The starting design is a helical minibinder of 93 residues that lays its first and fourth helices against the helices of its target, the small subunit of bacterial exodeoxyribonuclease 7. All structures here are computed, and every gain or loss in binding is a prediction that no measurement has checked.

Target sequence: MSKRTFESAMKRLEEIVSALEQGNLTLEQSLKMYEEGVELTKFCSSKLEEAESKIKLLSKNRDAFEVKSTDL

Starting design: SSLKSRTISRMRRRAISLVNDIMEYLLEARPDDEELRKDFEKIIELSKKDPKEMLKFLEEKKEKWIKKFKEDGASEDEIELLEMMYDMLFKLA

Predicted structure:
């Protein structure tokens, strides 16, 4: 419980969406799973944004090696 | 209004694009690391042919990559990118 990863969150999201689509849940179970799914979606999106921003920053800061993209 | 298969598919496509960007960045930072290049090429090949085998390969390589990067003096940002890539690849399979 101490660590949530992008992998574990995406895996759980797929399980939640599958369960909700099957229709075997009580209303209470469905609402609880939907709430969890929304939170996991926010987590995954945040992780993607964080990584996307980091790679853009690191690529911007790279020095003479960047000749590769522009000159090729 | 939010939780659908399409949302998961879109996040998966973003993760694939991000993994490719990270791989390119790490290889450019380590141009003489032939082993890393071969490892990343194998991951890409396996992702198309046999995703379960890709996961086995990733499990074998994660600790070795992290150890090698640390020994080579890689920045904390590079280590973090490697870990992010690893986590995303597990889900893409």
């Amino acid at each position: 419980m101490s660590k949530r990863t992008f992998e574990s969150a995406m895996k759980r999201l797929e399980e939640i969406v599958s369960a909700l689509e099957q229709g075997n849940l009580t209303l209470e179970q469905s609402l609880k799973m939907y709430e969890e799914g929304v939170e996991l979606t926010k987590f995954c999106s945040s992780k993607l944004e964080e990584a996307e921003s980091k790679i853009k920053l690191l690529s911007k800061n790279r020095d003479a090696f960047e000749v590769k993209s522009t000159d090729l | 209004s939010s939780l659908k298969s399409r949302t998961i598919s879109r996040m998966r496509r973003r993760a694939i694009s991000l993994v490719n960007d990270i791989m390119e960045y790490l290889l450019e930072a380590r141009p003489d690391d032939e082993e890393l290049r071969k490892d990343f090429e194998k991951i890409i090949e396996l992702s198309k042919k046999d995703p379960k085998e890709m996961l086995k390969f990733l499990e074998e390589k994660k600790e070795k990559w992290i150890k090698k990067f640390k020994e080579d003096g890689a920045s904390e940002d590079e280590i973090e990118l490697l870990e992010m890539m690893y986590d995303m690849l597990f889900k893409l399979a």

Along binder helix 1, Leu3, Ile8, Met11, Leu18 and Tyr25 follow a largely hydrophobic strip that runs from target Val17 and Tyr34, past Met10 and Leu48, to Ile55 and Leu58. Helix 4 lies alongside, reaching target Lys54 at one end and Phe6 and Glu7 at the other, and salt bridges line the edges. Each step below makes one edit to the parent, meaning the best design so far.

## Step 1: Met11 to Phe

The first edit puts phenylalanine in place of Met11, a helix 1 residue nestled among target Met10, Thr41, Cys44 and Leu48. Predicted affinity rises, and this variant becomes the parent. The ring keeps those neighbours and also reaches target Leu13 and Ser45, so it probably fills this mostly nonpolar pocket better than the slender, flexible methionine.

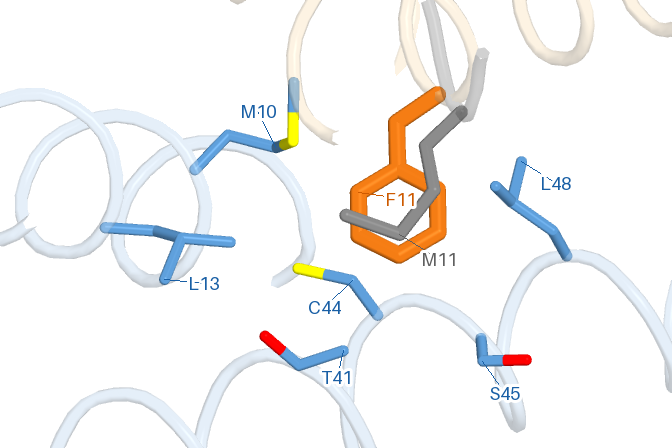
Phenylalanine (orange) in place of Met11 (gray), with target residues including Met10, Cys44 and Leu48 in blue. The close-ups each come from a single predicted structure, whose polar contacts are dashed; some don't hold up in repeat predictions, and the text doesn't count them.

## Step 2: Lys4 to Leu

Near the start of helix 1, leucine goes in place of Lys4, which only grazes target Val17. The modelled interaction gets stronger, and the edit is carried forward. Leu4 settles against target Val17, Tyr34 and Gly37, taking over the last two from binder Leu3. Meanwhile binder Thr7 meets target Thr41, and Phe11 slips away from target Leu13. The likely gain comes from covering a greasy patch that lysine suits poorly.

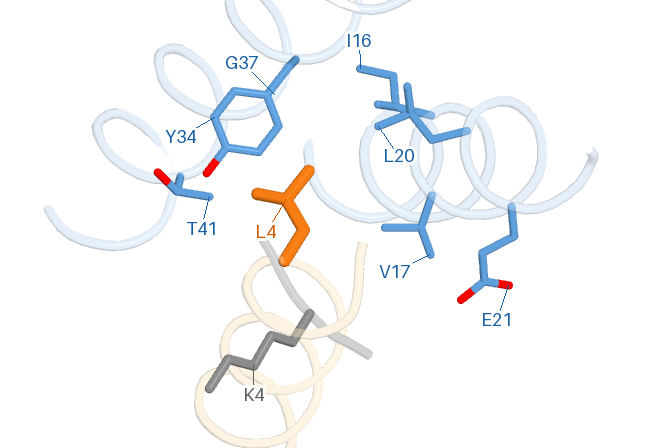
Leucine in place of Lys4, with target Val17, Tyr34 and Gly37 among the residues drawn.

## Step 3: Phe90 to Asn

On helix 4, the edit is asparagine in place of Phe90, which rests against target Glu7. It is predicted to be neutral, so the parent stays. Asparagine touches the same glutamate, suggesting that an aromatic ring offers nothing special here.

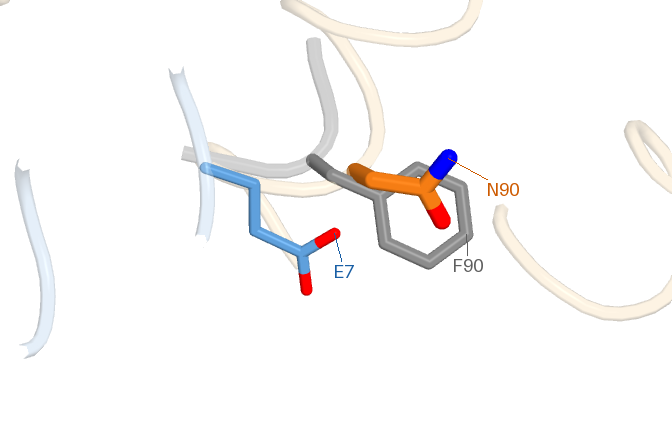
Asparagine in place of Phe90, beside target Glu7.

## Step 4: Phe11 to Val

This step tries valine in place of Phe11, whose ring contacts target Met10, Thr41, Cys44, Ser45 and Leu48. Predicted affinity falls, and phenylalanine is kept. Valine touches only target Phe6 and Met10. It is hydrophobic, but apparently too short to span the pocket to the wall running from target Thr41 to Leu48.

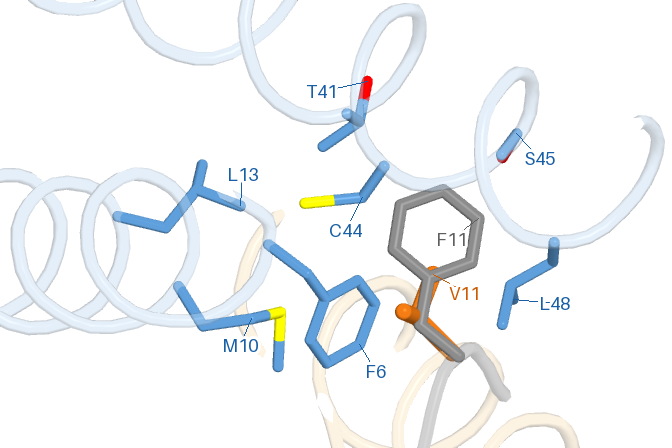
Valine in place of Phe11, shown with target Phe6, Met10, Thr41 and Leu48.

## Step 5: Asp87 to Arg

Next comes arginine in place of Asp87 on helix 4. The aspartate leans on target Phe6 and hydrogen bonds to the backbone of Phe6 and Glu7, although it lies near the negative charge of that glutamate. Predicted affinity holds steady, and the parent is unchanged. Arginine forms a salt bridge with target Glu7 but gives up the backbone bonds and the Phe6 contact, so gains and losses may cancel.

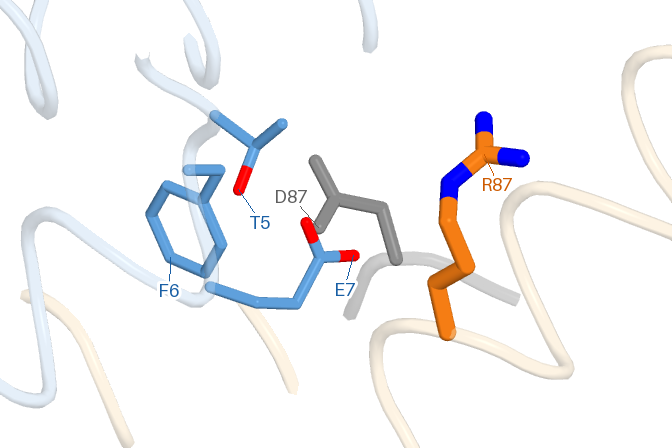
Arginine in place of Asp87, near target Thr5, Phe6 and Glu7.

## Step 6: Ser1 to Thr

At the binder's N-terminus, threonine goes in place of Ser1, which brushes target Val17, Leu20, Glu21 and Tyr34. By the model, this variant is less likely to bind, and it is set aside. Threonine sits more closely against target Leu20 and Glu21, so the contacts do not explain the loss.

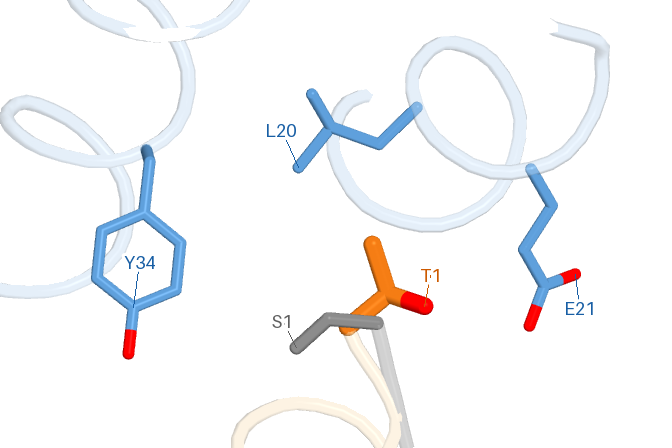
Threonine in place of Ser1, with target Leu20, Glu21 and Tyr34.

## Step 7: Ser5 to Ile

Here the edit is isoleucine in place of Ser5, a helix 1 residue in glancing contact with target Val17. The modelled interaction gets weaker, so serine stays. Isoleucine does pack against that valine, and nothing in the contacts accounts for the decline. An added hydrophobic contact is evidently no guarantee of a better prediction.

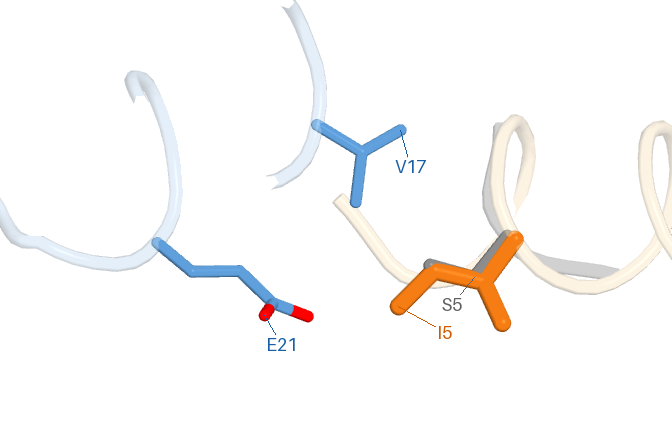
Isoleucine in place of Ser5, next to target Val17 and Glu21.

## Step 8: Leu18 to Phe

Midway along helix 1, phenylalanine goes in place of Leu18, which lies against target Ala51 and Glu52. Predicted affinity falls sharply, and the edit is dropped. The ring keeps target Ala51 but trades Glu52 for Ile55. Farther off, binder Thr7 loses target Thr41, and binder Asp87 loses its packing and hydrogen bond with target Phe6. Such scattered losses suggest that the ring is too bulky for this spot and nudges both helices out of position.

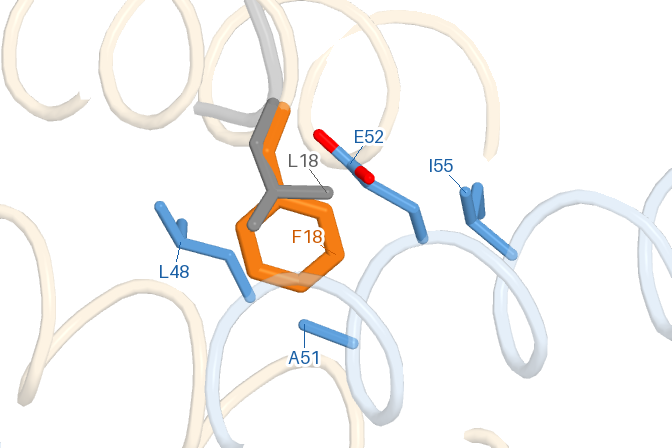
Phenylalanine in place of Leu18, among target Leu48, Ala51, Glu52 and Ile55.

## Step 9: Met88 to Gln

This edit sets glutamine in place of Met88, which reaches from helix 4 to target Phe6 and Leu48. It is predicted to be deleterious and is not kept. Glutamine hardly engages either residue, and binder Ala15 also parts from target Phe6. Since the two side chains are similar in length, the probable cause is a polar amide facing a nonpolar surface.

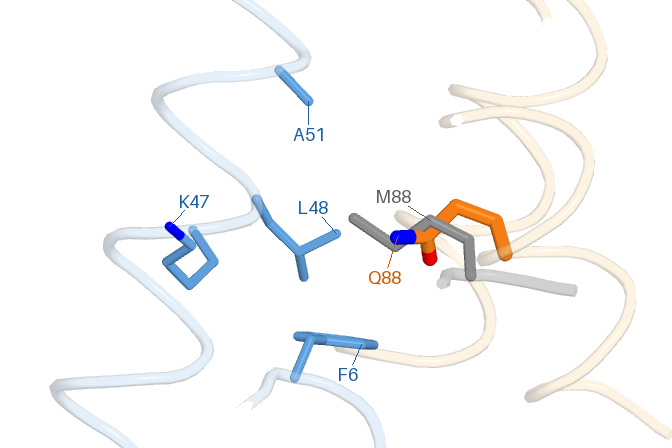
Glutamine in place of Met88, with target Phe6, Lys47, Leu48 and Ala51.

## Step 10: Phe11 to Leu

Leucine goes in place of Phe11, in the pocket lined by target Met10, Thr41, Cys44, Ser45 and Leu48. The modelled interaction is about as strong as before, and the parent retains phenylalanine. Leucine reaches all the same residues, while binder Arg14 gains a hydrogen bond to target Ser45. The pocket seems to need nonpolar bulk of suitable reach and shape, whether aromatic or not.

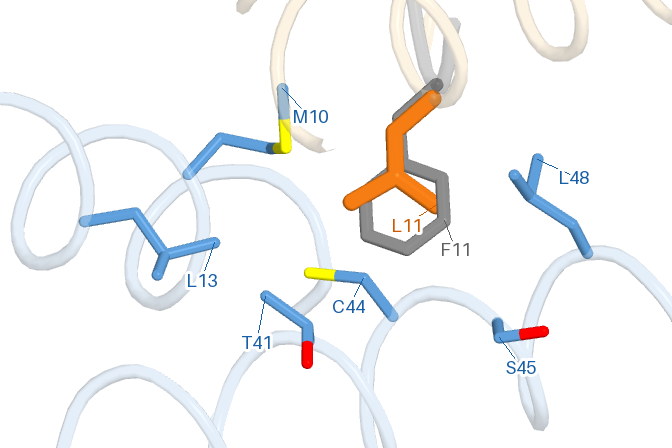
Leucine in place of Phe11, shown with target Met10, Thr41, Ser45 and Leu48.

## Step 11: Phe11 to Arg

Now the edit is arginine in place of Phe11, the ring lying between target Met10 and the stretch from Thr41 to Leu48. The variant is far less likely to bind, by the model, and is discarded. No reliable arrangement of the complex emerges, so there are no new contacts to describe. A reasonable inference is that burying a charge in this pocket costs too much.

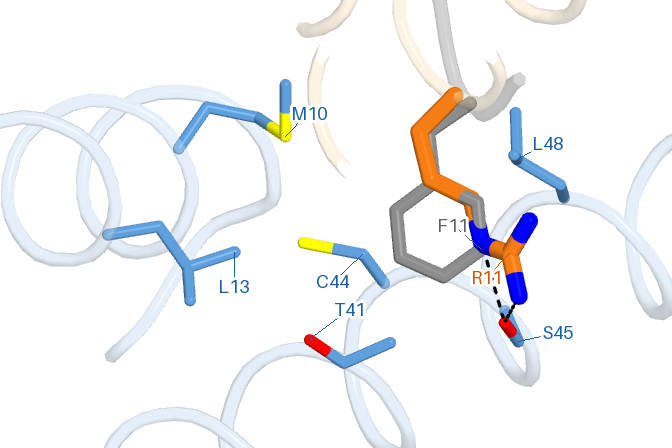
Arginine in place of Phe11, drawn with target Met10, Thr41, Cys44 and Leu48.

## Step 12: Met84 to Arg

On helix 4, arginine goes in place of Met84, which in the parent touches target Glu50, Ala51 and Lys54. Predicted affinity falls, so methionine remains. The arginine turns up at a different part of the target, against Leu31 and paired with Glu35, while binder Glu80 and Leu81 no longer pack against target Lys54. This points to a shifted pose, perhaps because the original site accommodates a long, charged side chain poorly.

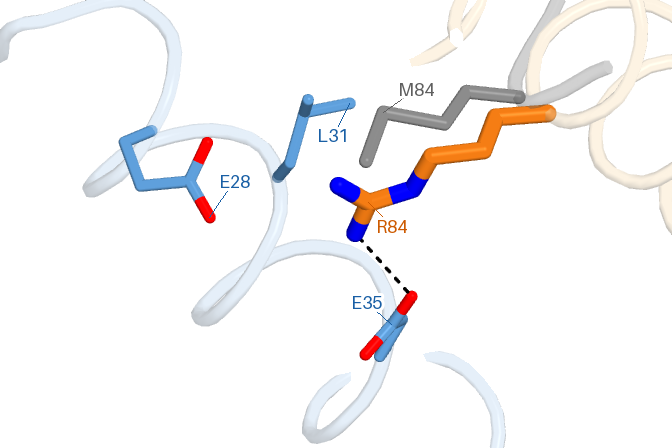
Arginine in place of Met84, with the old binder laid onto the new pose and target Glu28, Leu31 and Glu35 drawn.

## Step 13: Thr7 to His

This step puts histidine in place of Thr7, a helix 1 neighbour of target Thr41. The edit is predicted to be neutral and is left behind. Histidine keeps that contact and binder Phe11 regains target Leu13, so there appears to be room for a larger residue but little reward.

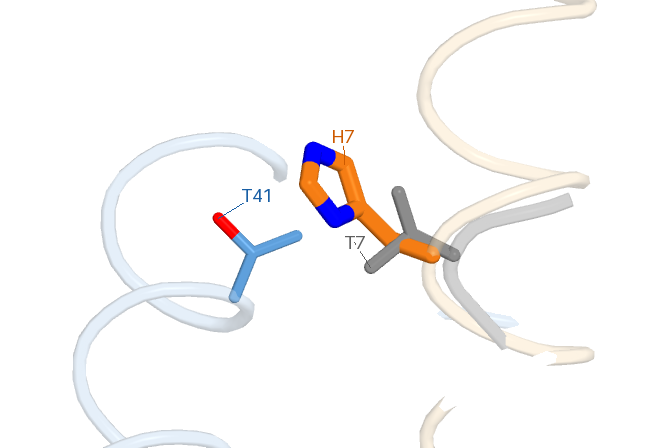
Histidine in place of Thr7, beside target Thr41.

## Step 14: Lys91 to Trp

Near the end of helix 4, tryptophan goes in place of Lys91, which in the parent rests on target Met10. The modelled interaction gets stronger, making this the new parent. The indole spreads over target Phe6, Glu7, Met10 and Glu14 and hydrogen bonds to Glu14. Binder Leu4 and Ile8 also pick up target Leu13 and Met10, respectively. A broad ring with a hydrogen bond donor plausibly suits this mixed surface well enough to outweigh the losses, which include the salt bridge from binder Arg12 to target Glu14.

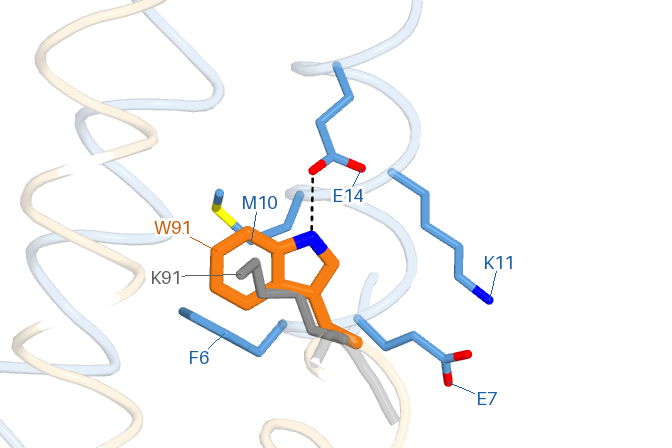
Tryptophan in place of Lys91, with target Phe6, Glu7, Met10 and Glu14.

## Step 15: Ser1 to Trp

The edit here is tryptophan in place of Ser1, which now lies against target Leu20. It is predicted to be deleterious, and serine is retained. Tryptophan keeps target Leu20 and adds Ser30 and Tyr34, so the contacts offer no clear cause. Taken with the threonine result, it hints that the terminus is better left small.

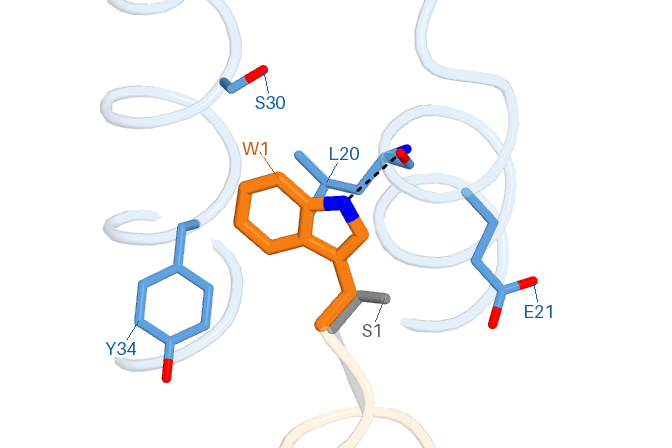
Tryptophan in place of Ser1, near target Leu20, Glu21, Ser30 and Tyr34.

## Step 16: Glu28 to Ile

At the far end of binder helix 1, isoleucine goes in place of Glu28, the salt bridge partner of target Arg62. Predicted affinity is essentially unchanged, and the parent stands. Isoleucine packs against the same arginine, and binder Arg12 pairs with target Glu14 again. Either these compensate, or the original bridge contributes little.

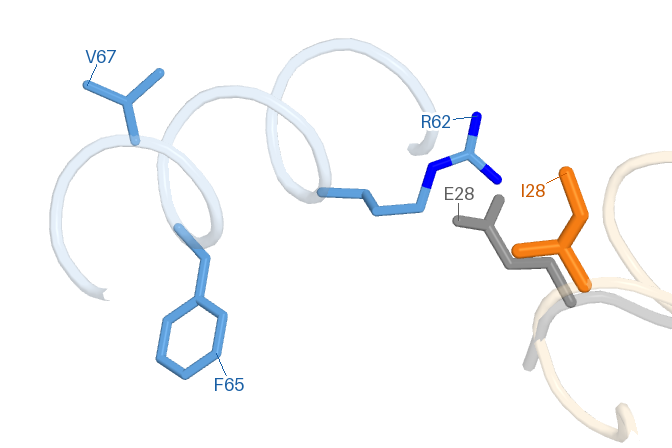
Isoleucine in place of binder Glu28, with target Arg62, Phe65 and Val67.

## Step 17: Ser47 to Val

On helix 2, the edit is valine in place of Ser47, which just skims the target's terminal Leu72. By the model, the variant is neither more nor less likely to bind, so it is not adopted. Valine makes no consistent contact with the target, probably because this position lies outside the main interface.

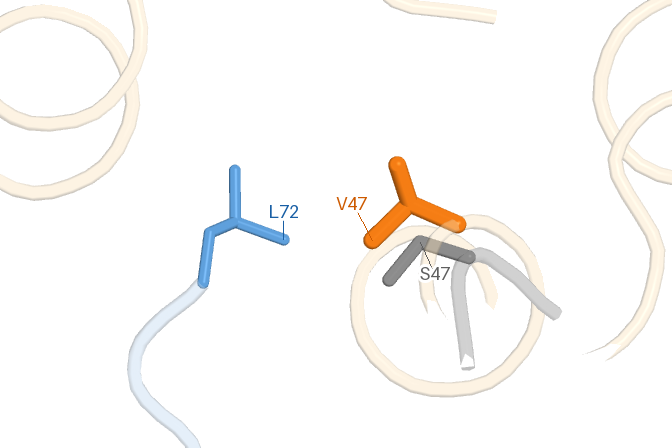
Valine in place of Ser47, shown with target Leu72.

## Step 18: Leu3 to Met

Back on helix 1, methionine goes in place of Leu3, which has only a light contact with target Tyr34. The edit is predicted to be neutral, and leucine stays. Methionine lies more fully against the tyrosine, but binder Leu4 already covers that patch, which may leave little to gain.

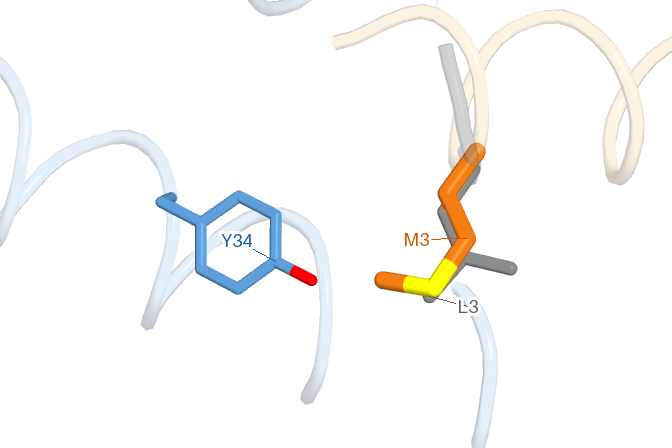
Methionine in place of Leu3, beside target Tyr34.

## The best design and what the target wants

The best design is the parent from step 14, with leucine in place of Lys4, phenylalanine in place of Met11 and tryptophan in place of Lys91. By the model, it is far more likely to bind than the starting design, and its interface is predicted with confidence.

Final design: SSLLSRTISRFRRRAISLVNDIMEYLLEARPDDEELRKDFEKIIELSKKDPKEMLKFLEEKKEKWIKKFKEDGASEDEIELLEMMYDMLFWLA

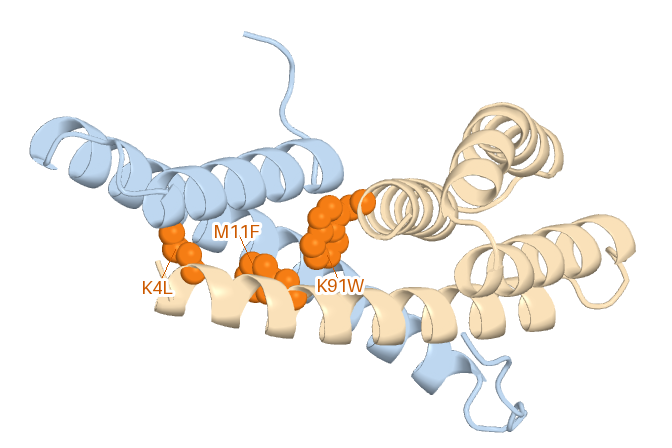
The whole final complex, with the target pale blue, the binder pale orange and the side chains that differ from the start as orange spheres.

The predictions favor a hydrophobic ridge on binder helix 1, with each side chain sized to its site. That means leucine at position 4 against target Val17 and Tyr34, phenylalanine or leucine at 11 in the pocket between target Met10 and Leu48, and leucine at 18 over target Ala51. On helix 4 they favor keeping the methionines at 84 and 88, and placing tryptophan at 91, where it covers target Phe6 and Met10 and hydrogen bonds to Glu14.

Binder positions 3, 7, 28, 47, 87 and 90 each tolerate the one substitution tried, and neither variant that gives its edited residue a new salt bridge improves predicted affinity. The predictions argue against a short or charged residue at 11, a bulky ring at 18, polar or charged replacements at 84 and 88, and larger residues in place of the serines at 1 and 5, even when these add contacts.